Redesigning a minibinder against a YybH family protein

The binder covers a patch of a YybH family protein from Arcobacteraceae made up of a short strand and its neighbouring loop, an acidic helix, and the C-terminal tail.

Target: MKYYNESIINDFKQYTLAWIESFNKGDVEACINAYVDDAVMIVKNVGEFKGKKEISDFLNETTKAAKHIEYSNTNIKVIDEKTVHLDSDWKMNIAEGIITLEEWVKQEEASWKIVQDEFEILKQY

Starting binder: SWTSTQKKIVLAKLIMQLKRSEDGRALLAEVQANPGLTIEEKIEIMSAFAAQTEEGRALLRRLEAMQ

In silico complex, binder last:
Amino acid sequence: MKYYNESIINDFKQYTLAWIESFNKGDVEACINAYVDDAVMIVKNVGEFKGKKEISDFLNETTKAAKHIEYSNTNIKVIDEKTVHLDSDWKMNIAEGIITLEEWVKQEEASWKIVQDEFEILKQY
Amino acid sequence: SWTSTQKKIVLAKLIMQLKRSEDGRALLAEVQANPGLTIEEKIEIMSAFAAQTEEGRALLRRLEAMQ
Repeated sequence: MKYYNESIINDFKQYTLAWIESFNKGDVEACINAYVDDAVMIVKNVGEFKGKKEISDFLNETTKAAKHIEYSNTNIKVIDEKTVHLDSDWKMNIAEGIITLEEWVKQEEASWKIVQDEFEILKQY
Repeated sequence: SWTSTQKKIVLAKLIMQLKRSEDGRALLAEVQANPGLTIEEKIEIMSAFAAQTEEGRALLRRLEAMQ
């Protein structure tokens, strides 16, 4: 059981690290491509962005001045062999907040993608 | 006028502006505790608050240009 979860986490974690790296390079298209087509992004106190097009519009508009996101206090929970949940604190140059839930699902081609993302912006600088 | 998605983006940027001050955070809590407010009404209330500072007015001009 423990070894099994470690294997899944080791496979998965490169994808969330790649997402962070893409964000920090300004490669918004790579960030968008980490989502499945029918993904849901929930932004607390704002609403839901359903589907890749709405998520793309949000990311393109809100990340123009964003640099250097770091996660801290990150927890990864294995739900099953193809599903993980992540929560974390996050901080960047212009804001900080929390990820309350990211659900990542392993696809048929063995890559991991975001099915649902829920976060809150706690402070703007 | 803004699309439905643009209204959510506008709301997000206004919430970010409000979270820069204690008074803004208090207004945000009050607005979000009211289930009867539409997104348009929330935008109107938060914009009126943002208009009280030059930073907020600069934000409002940028948001208006999105239309």

The 67-residue binder lays its first helix across this patch. All structures, and all verdicts on whether binding strengthens, weakens or holds, come from computation, not measurement. Each variant makes replacements in the template, the best binder so far, and is compared with it.

1. What does Thr5Leu + Gln32Met do? Thr5 rests on target Phe49, and Gln32 hydrogen-bonds to the backbone of target Asn45. Result: The variant ranks worse and cannot be placed reliably. Losing polar groups at the interface edges may be the cost, but the two replacements cannot be separated.

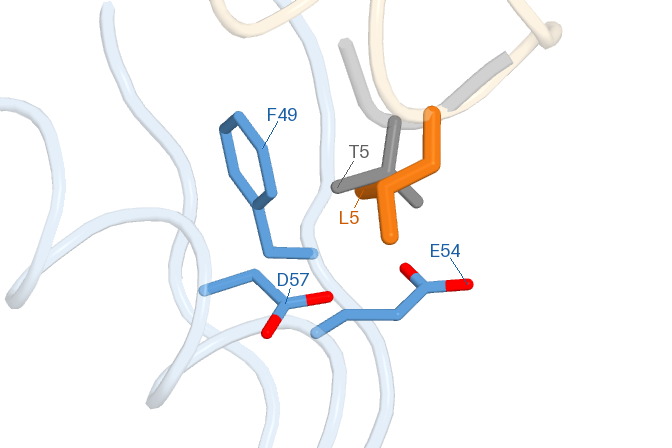
Thr5Leu near target Phe49, Glu54 and Asp57, with the old side chain gray, the new one orange and target residues blue. Each close-up shows one of several predicted models, with close polar atoms joined by dashes; the text counts only contacts that most of the models share.

2. How does Lys19Ser fare? Lys19 forms a salt bridge with target Glu120 and a hydrogen bond to the target's Ile121 backbone. Result: The modelled interface improves greatly, and this becomes the template. Ser19 touches target Lys123 and bonds to the target's Gln124 backbone, while binder Lys8 gains contact with target Gly47. In this setting, a small polar side chain may let the tail settle more comfortably.

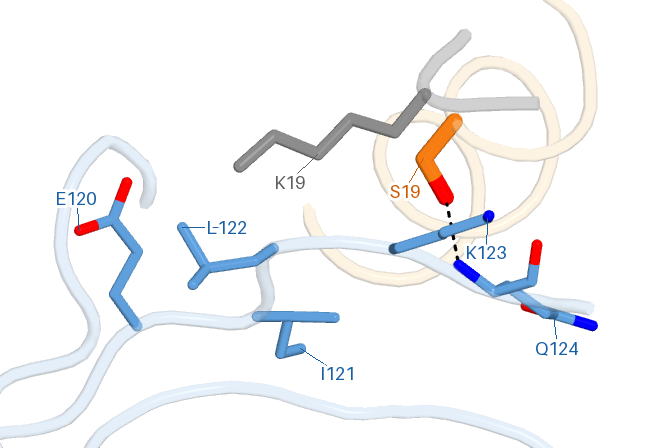
Lys19Ser beside target residues Glu120 to Gln124.

3. What follows from Lys8Arg + Ile9Leu? Lys8 lies on target Gly47 and Phe49, bonds to the Glu48 backbone and pairs with Glu54. Ile9 nestles among target Phe49, Asp57, Phe58 and Glu61. Result: The variant falls far behind in the prediction, with no dependable binding position. Charge and hydrophobicity are preserved, so shape probably matters here.

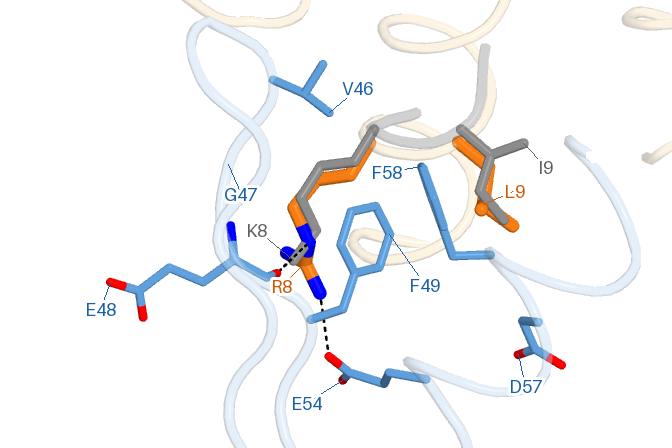
Lys8Arg + Ile9Leu near target Glu48, Phe49, Glu54 and Phe58.

4. What about Leu11Met + Arg20Lys + Arg25Lys? Leu11 grazes target Asn45 and Val46, and Arg25 grazes target Lys123. Arg20 lies against target Gln124 and Tyr125, bonding to the latter's backbone. Result: It ranks far worse. Met11 packs against Val46, but Lys20 keeps only its Tyr125 packing, Lys25 makes no lasting contact, and binder Ser19 loses its bond to Gln124. A looser hold on the tail may be responsible.

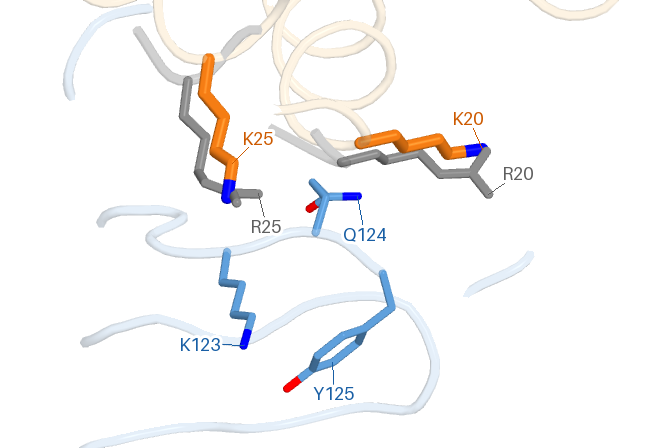
Arg20Lys + Arg25Lys beside target Lys123, Gln124 and Tyr125.

5. How does Met16Val + Gln17Trp + Arg20Met compare? Met16 covers target Ile121 and Gln124, Gln17 brushes Gln124, and Arg20 holds Gln124 and Tyr125. Result: The modelled interface deteriorates sharply. Val16 keeps both partners, Trp17 finds none, and Met20 only skims Gln124. Binder Lys8 also loses its salt bridge to target Glu54, suggesting that the whole helix is disturbed.

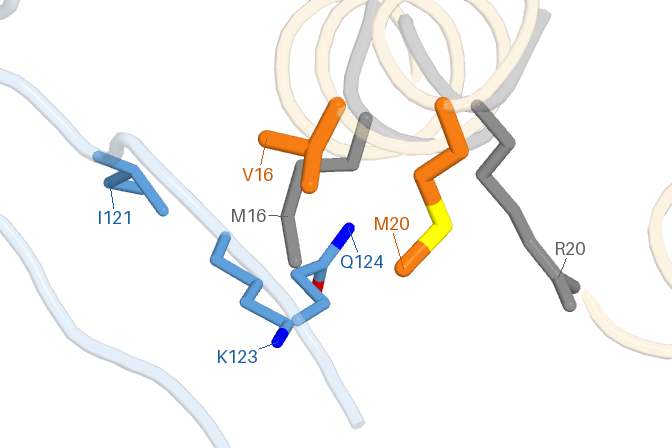
Met16Val + Arg20Met near target Ile121, Lys123 and Gln124, with the old binder superposed on the new pose.

6. What happens with Lys8Arg + Arg20Val? Lys8 links the target's strand to its Glu54, while Arg20 bonds to target Tyr125. Result: This variant ranks worse. Arg8 keeps the strand contacts without the salt bridge, and Val20 touches only target Gln124. Binder Thr5 gains a hydrogen bond to Glu54, apparently too little to compensate.

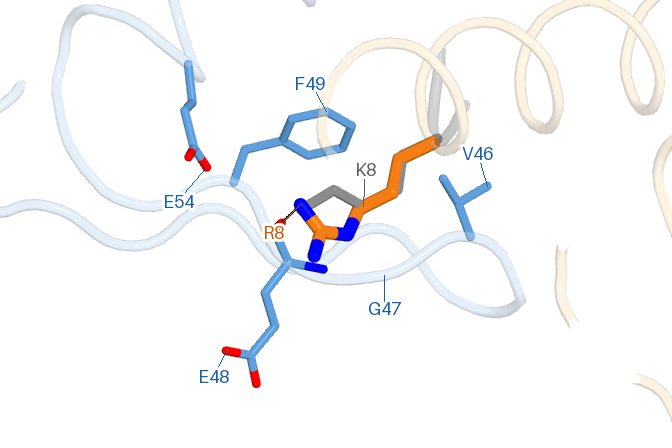
Lys8Arg near target Val46 to Phe49 and Glu54.

7. Where does Leu11Ile + Arg20Asn + Gln32Glu land? Leu11 lightly touches target Asn45 and Val46, Arg20 engages the target's tail, and Gln32 rests on Asn45. Result: It comes out far behind in the prediction. Ile11 meets Val46 and Glu32 stays on Asn45, but Asn20, perhaps too short, reaches target Gln124 without Tyr125. Binder Lys13 also loses its bond to the target's Glu61 backbone.

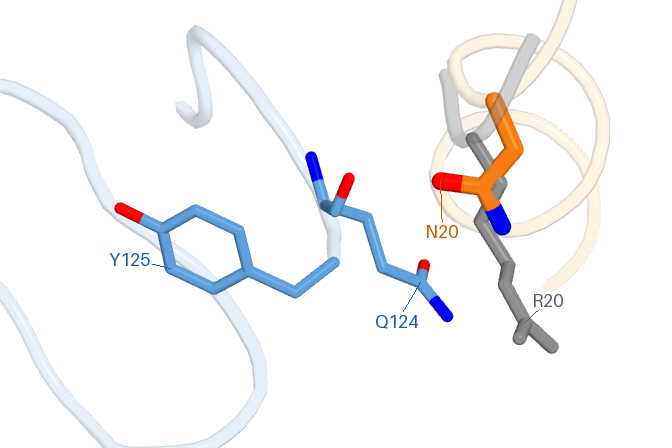
Arg20Asn beside target Gln124 and Tyr125.

8. What is the effect of Leu11Gly + Met66His? Both old residues make only glancing contacts, Leu11 with target Asn45 and Val46, Met66 with target Glu61. Result: The ranking is far worse. Gly11 hardly reaches Val46, His66 has no stable partner, and binder Ala12 slips off Val46. Glycine's flexibility may unsettle the helix.

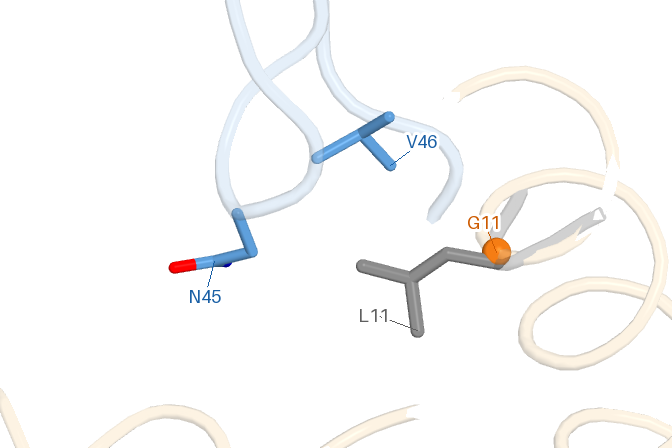
Leu11Gly beside target Asn45 and Val46.

9. What does Leu11Trp + Lys13His + Met16Tyr bring? Leu11 skims target Asn45 and Val46, Lys13 forms a salt bridge and hydrogen bond with target Glu61, and Met16 lies on target Ile121 and Gln124. Result: The variant ranks far worse, and its placement is uncertain. Three rings on the binding helix may be too bulky.

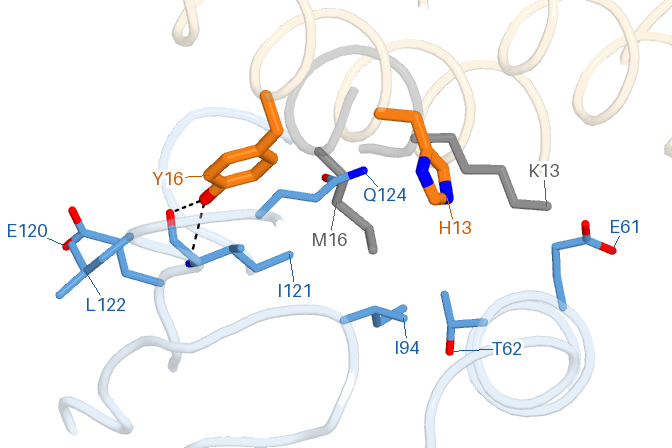
Lys13His + Met16Tyr near target Glu61, Thr62, Ile94 and Ile121.

10. How does Arg25Ser + Gln32Asn + Met46Leu perform? Arg25 brushes target Lys123, Gln32 touches target Asn45, and binder Met46, in the third helix, has no regular target contact. Result: The modelled interface improves, and all three replacements enter the template. Asn32 still touches Asn45, while Ser25 and Leu46 have no steady target partners. The contacts do not explain the gain, though removing a positive charge near Lys123 could help.

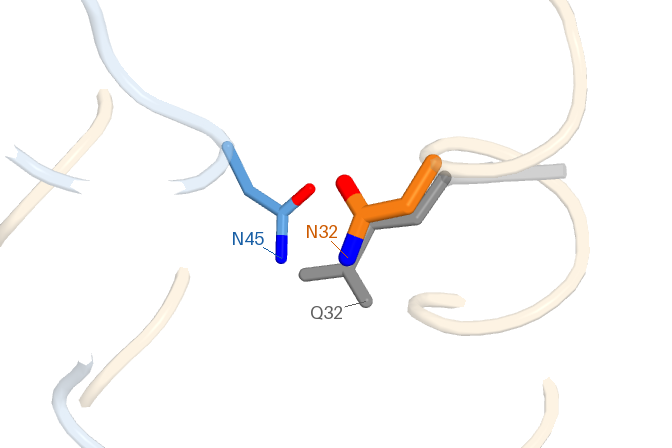
Gln32Asn beside target Asn45.

11. What comes of Leu11Val + Lys13Arg + Ser19Lys? Leu11 sits at the edge of target Asn45 and Val46, Lys13 pairs with target Glu61, and Ser19 bonds to the target's Gln124 backbone. Result: It drops far behind in the prediction, leaving no trustworthy pose. Without new contacts to inspect, the cause stays unresolved.

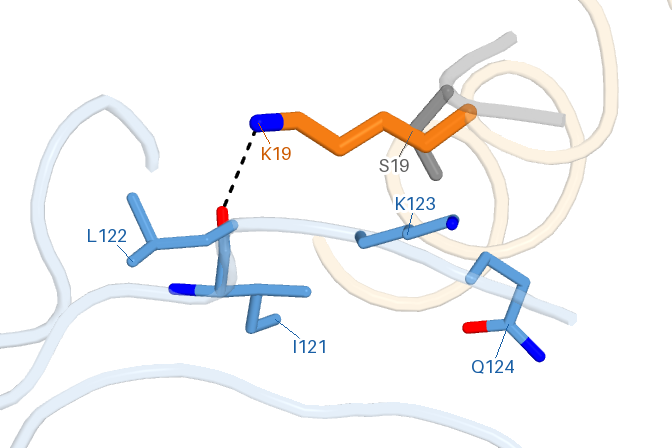
Ser19Lys beside target Ile121 to Gln124.

12. How about Thr5Ile + Lys8Ile + Met66Arg? Thr5 touches target Phe49 and Glu54, Lys8 bonds to target Glu48 and Glu54, and Met66 lies on target Glu61. Result: The variant ranks far worse, with no convincing binding arrangement. Isoleucines cannot offer Glu54 a polar partner, which plausibly contributes.

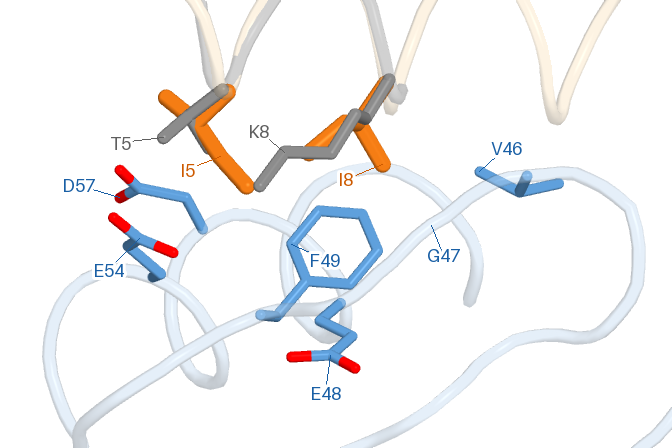
Thr5Ile + Lys8Ile near target Glu48, Phe49 and Glu54, superposed on the template's pose.

13. What does Ile9Ala + Ala12Gly change? Ile9 fits against target Phe49, Asp57, Phe58 and Glu61, and Ala12 against target Val46. Result: The modelled interface deteriorates severely, and the binder's position becomes doubtful. Trimming both side chains probably removes central hydrophobic packing.

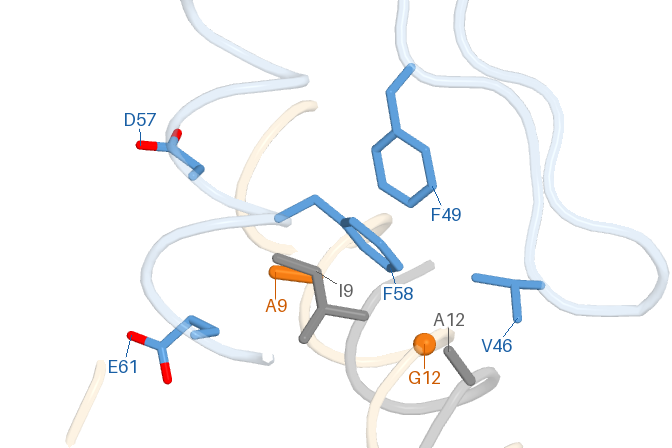
Ile9Ala + Ala12Gly near target Val46, Phe49, Asp57, Phe58 and Glu61.

14. What does Lys8Val do alone? Lys8 runs along target Gly47, Glu48 and Phe49, with a hydrogen bond to the Glu48 backbone and a salt bridge to Glu54. Result: It ranks far worse and yields no reliable pose. This isolates position 8 as important, probably because valine has neither lysine's reach nor its charged tip.

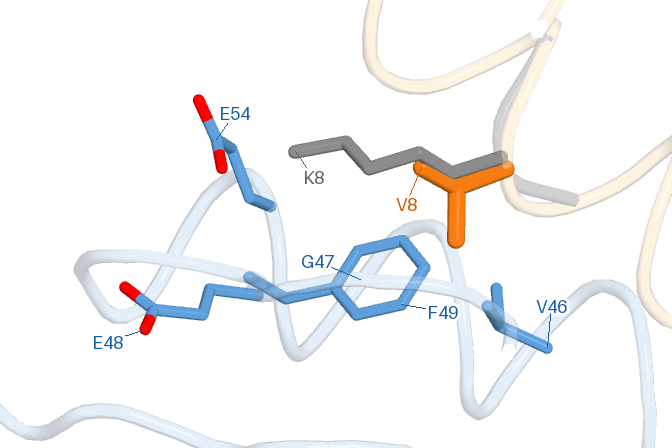
Lys8Val near target Val46 to Phe49 and Glu54, superposed on the template's pose.

15. How does Lys13Met + Gln17Glu + Ser19Lys turn out? Lys13 pairs with target Glu61, while Gln17 brushes target Gln124 and Ser19 bonds to its backbone. Result: The prediction is about level, and the template stays. Met13 grazes target Glu61 and Thr62, Glu17 has no lasting contact, and Lys19 touches target Ile121 to Lys123, bonding to the Ile121 backbone. Lysine at 19 is thus tolerated in this combination, where gains and losses may cancel.

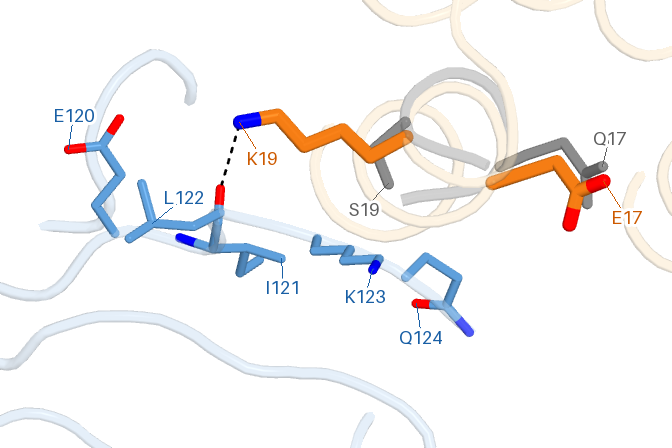
Gln17Glu + Ser19Lys beside target Glu120 to Gln124.

16. What follows from Lys13Leu + Ser21Thr? Lys13 holds target Glu61 through a salt bridge and a backbone hydrogen bond; Ser21, in a loop, has no steady target partner. Result: The variant comes out far ahead in the prediction and becomes the template. Leu13 packs against target Thr62, and Thr21's backbone bonds to target Tyr125. Binder Ile15 gains target Ile121 and binder Met16 gains target Ile94, while contacts with target Gln124 fall away. Added hydrophobic packing and a resettled tail may outweigh the lost salt bridge, though neither replacement earns the credit alone.

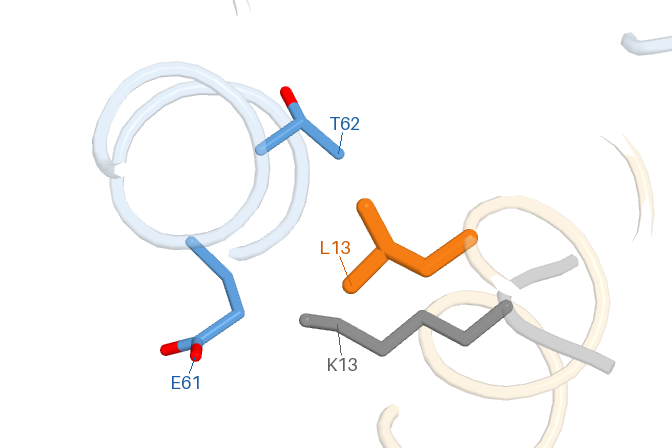
Lys13Leu beside target Glu61 and Thr62.

17. What does Arg20Gln do? Arg20 now bonds to the backbones of target Asn93 and Ile94, and through its own backbone to target Tyr125. Result: The ranking is essentially unchanged, so the template keeps arginine. Gln20 retains the Ile94 and Tyr125 bonds and packs on Ile94, suggesting that this arrangement does not require a positive charge.

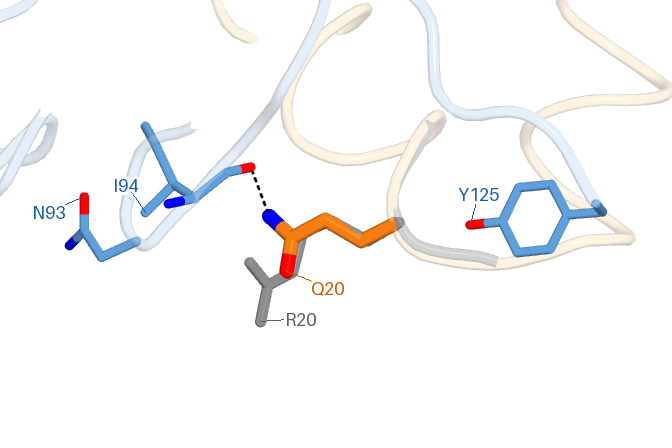
Arg20Gln near target Asn93, Ile94 and Tyr125.

The best design is variant 16, which carries Lys13Leu + Lys19Ser + Ser21Thr + Arg25Ser + Gln32Asn + Met46Leu. It ranks far better than the start, with a confidently predicted interface.

Final binder: SWTSTQKKIVLALLIMQLSRTEDGSALLAEVNANPGLTIEEKIEILSAFAAQTEEGRALLRRLEAMQ

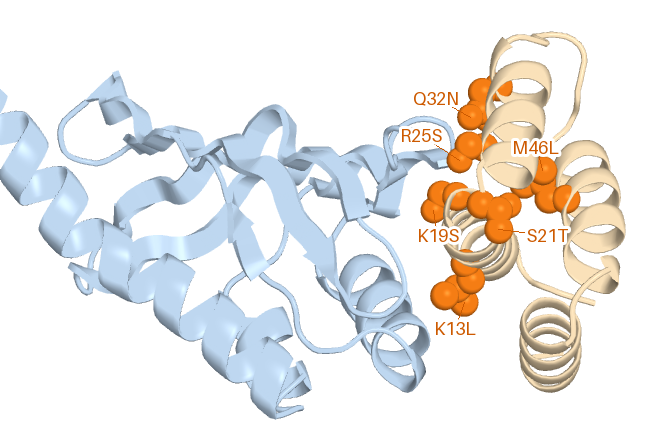
The final complex, with the target pale blue, the binder pale orange and side chains that differ from the start as orange spheres.

The predictions favor a binder whose first helix carries the interface. The clearest preference is lysine at binder position 8, reaching target Glu48 and Glu54. Around it, they favor keeping Thr5 and Ile9 on target Phe49, and Leu11 and Ala12 on target Val46, although these were changed only in combinations. Further along, the favored side chains are hydrophobic: Leu13 on target Thr62, Ile15 on target Ile121, and Met16 among target Met92, Ile94, Ala95 and Ile121.

At the far end, the predictions favor serine at binder position 19 and a long polar residue, arginine or glutamine, at 20, with the binder's backbone at 19 to 21 bonding to target Tyr125. They argue against short branched residues at 8 and, less directly, against glycine or several bulky rings in the binding helix. Not every salt bridge needs preserving: the best design keeps the one to target Glu54 and gives up those to Glu61 and Glu120.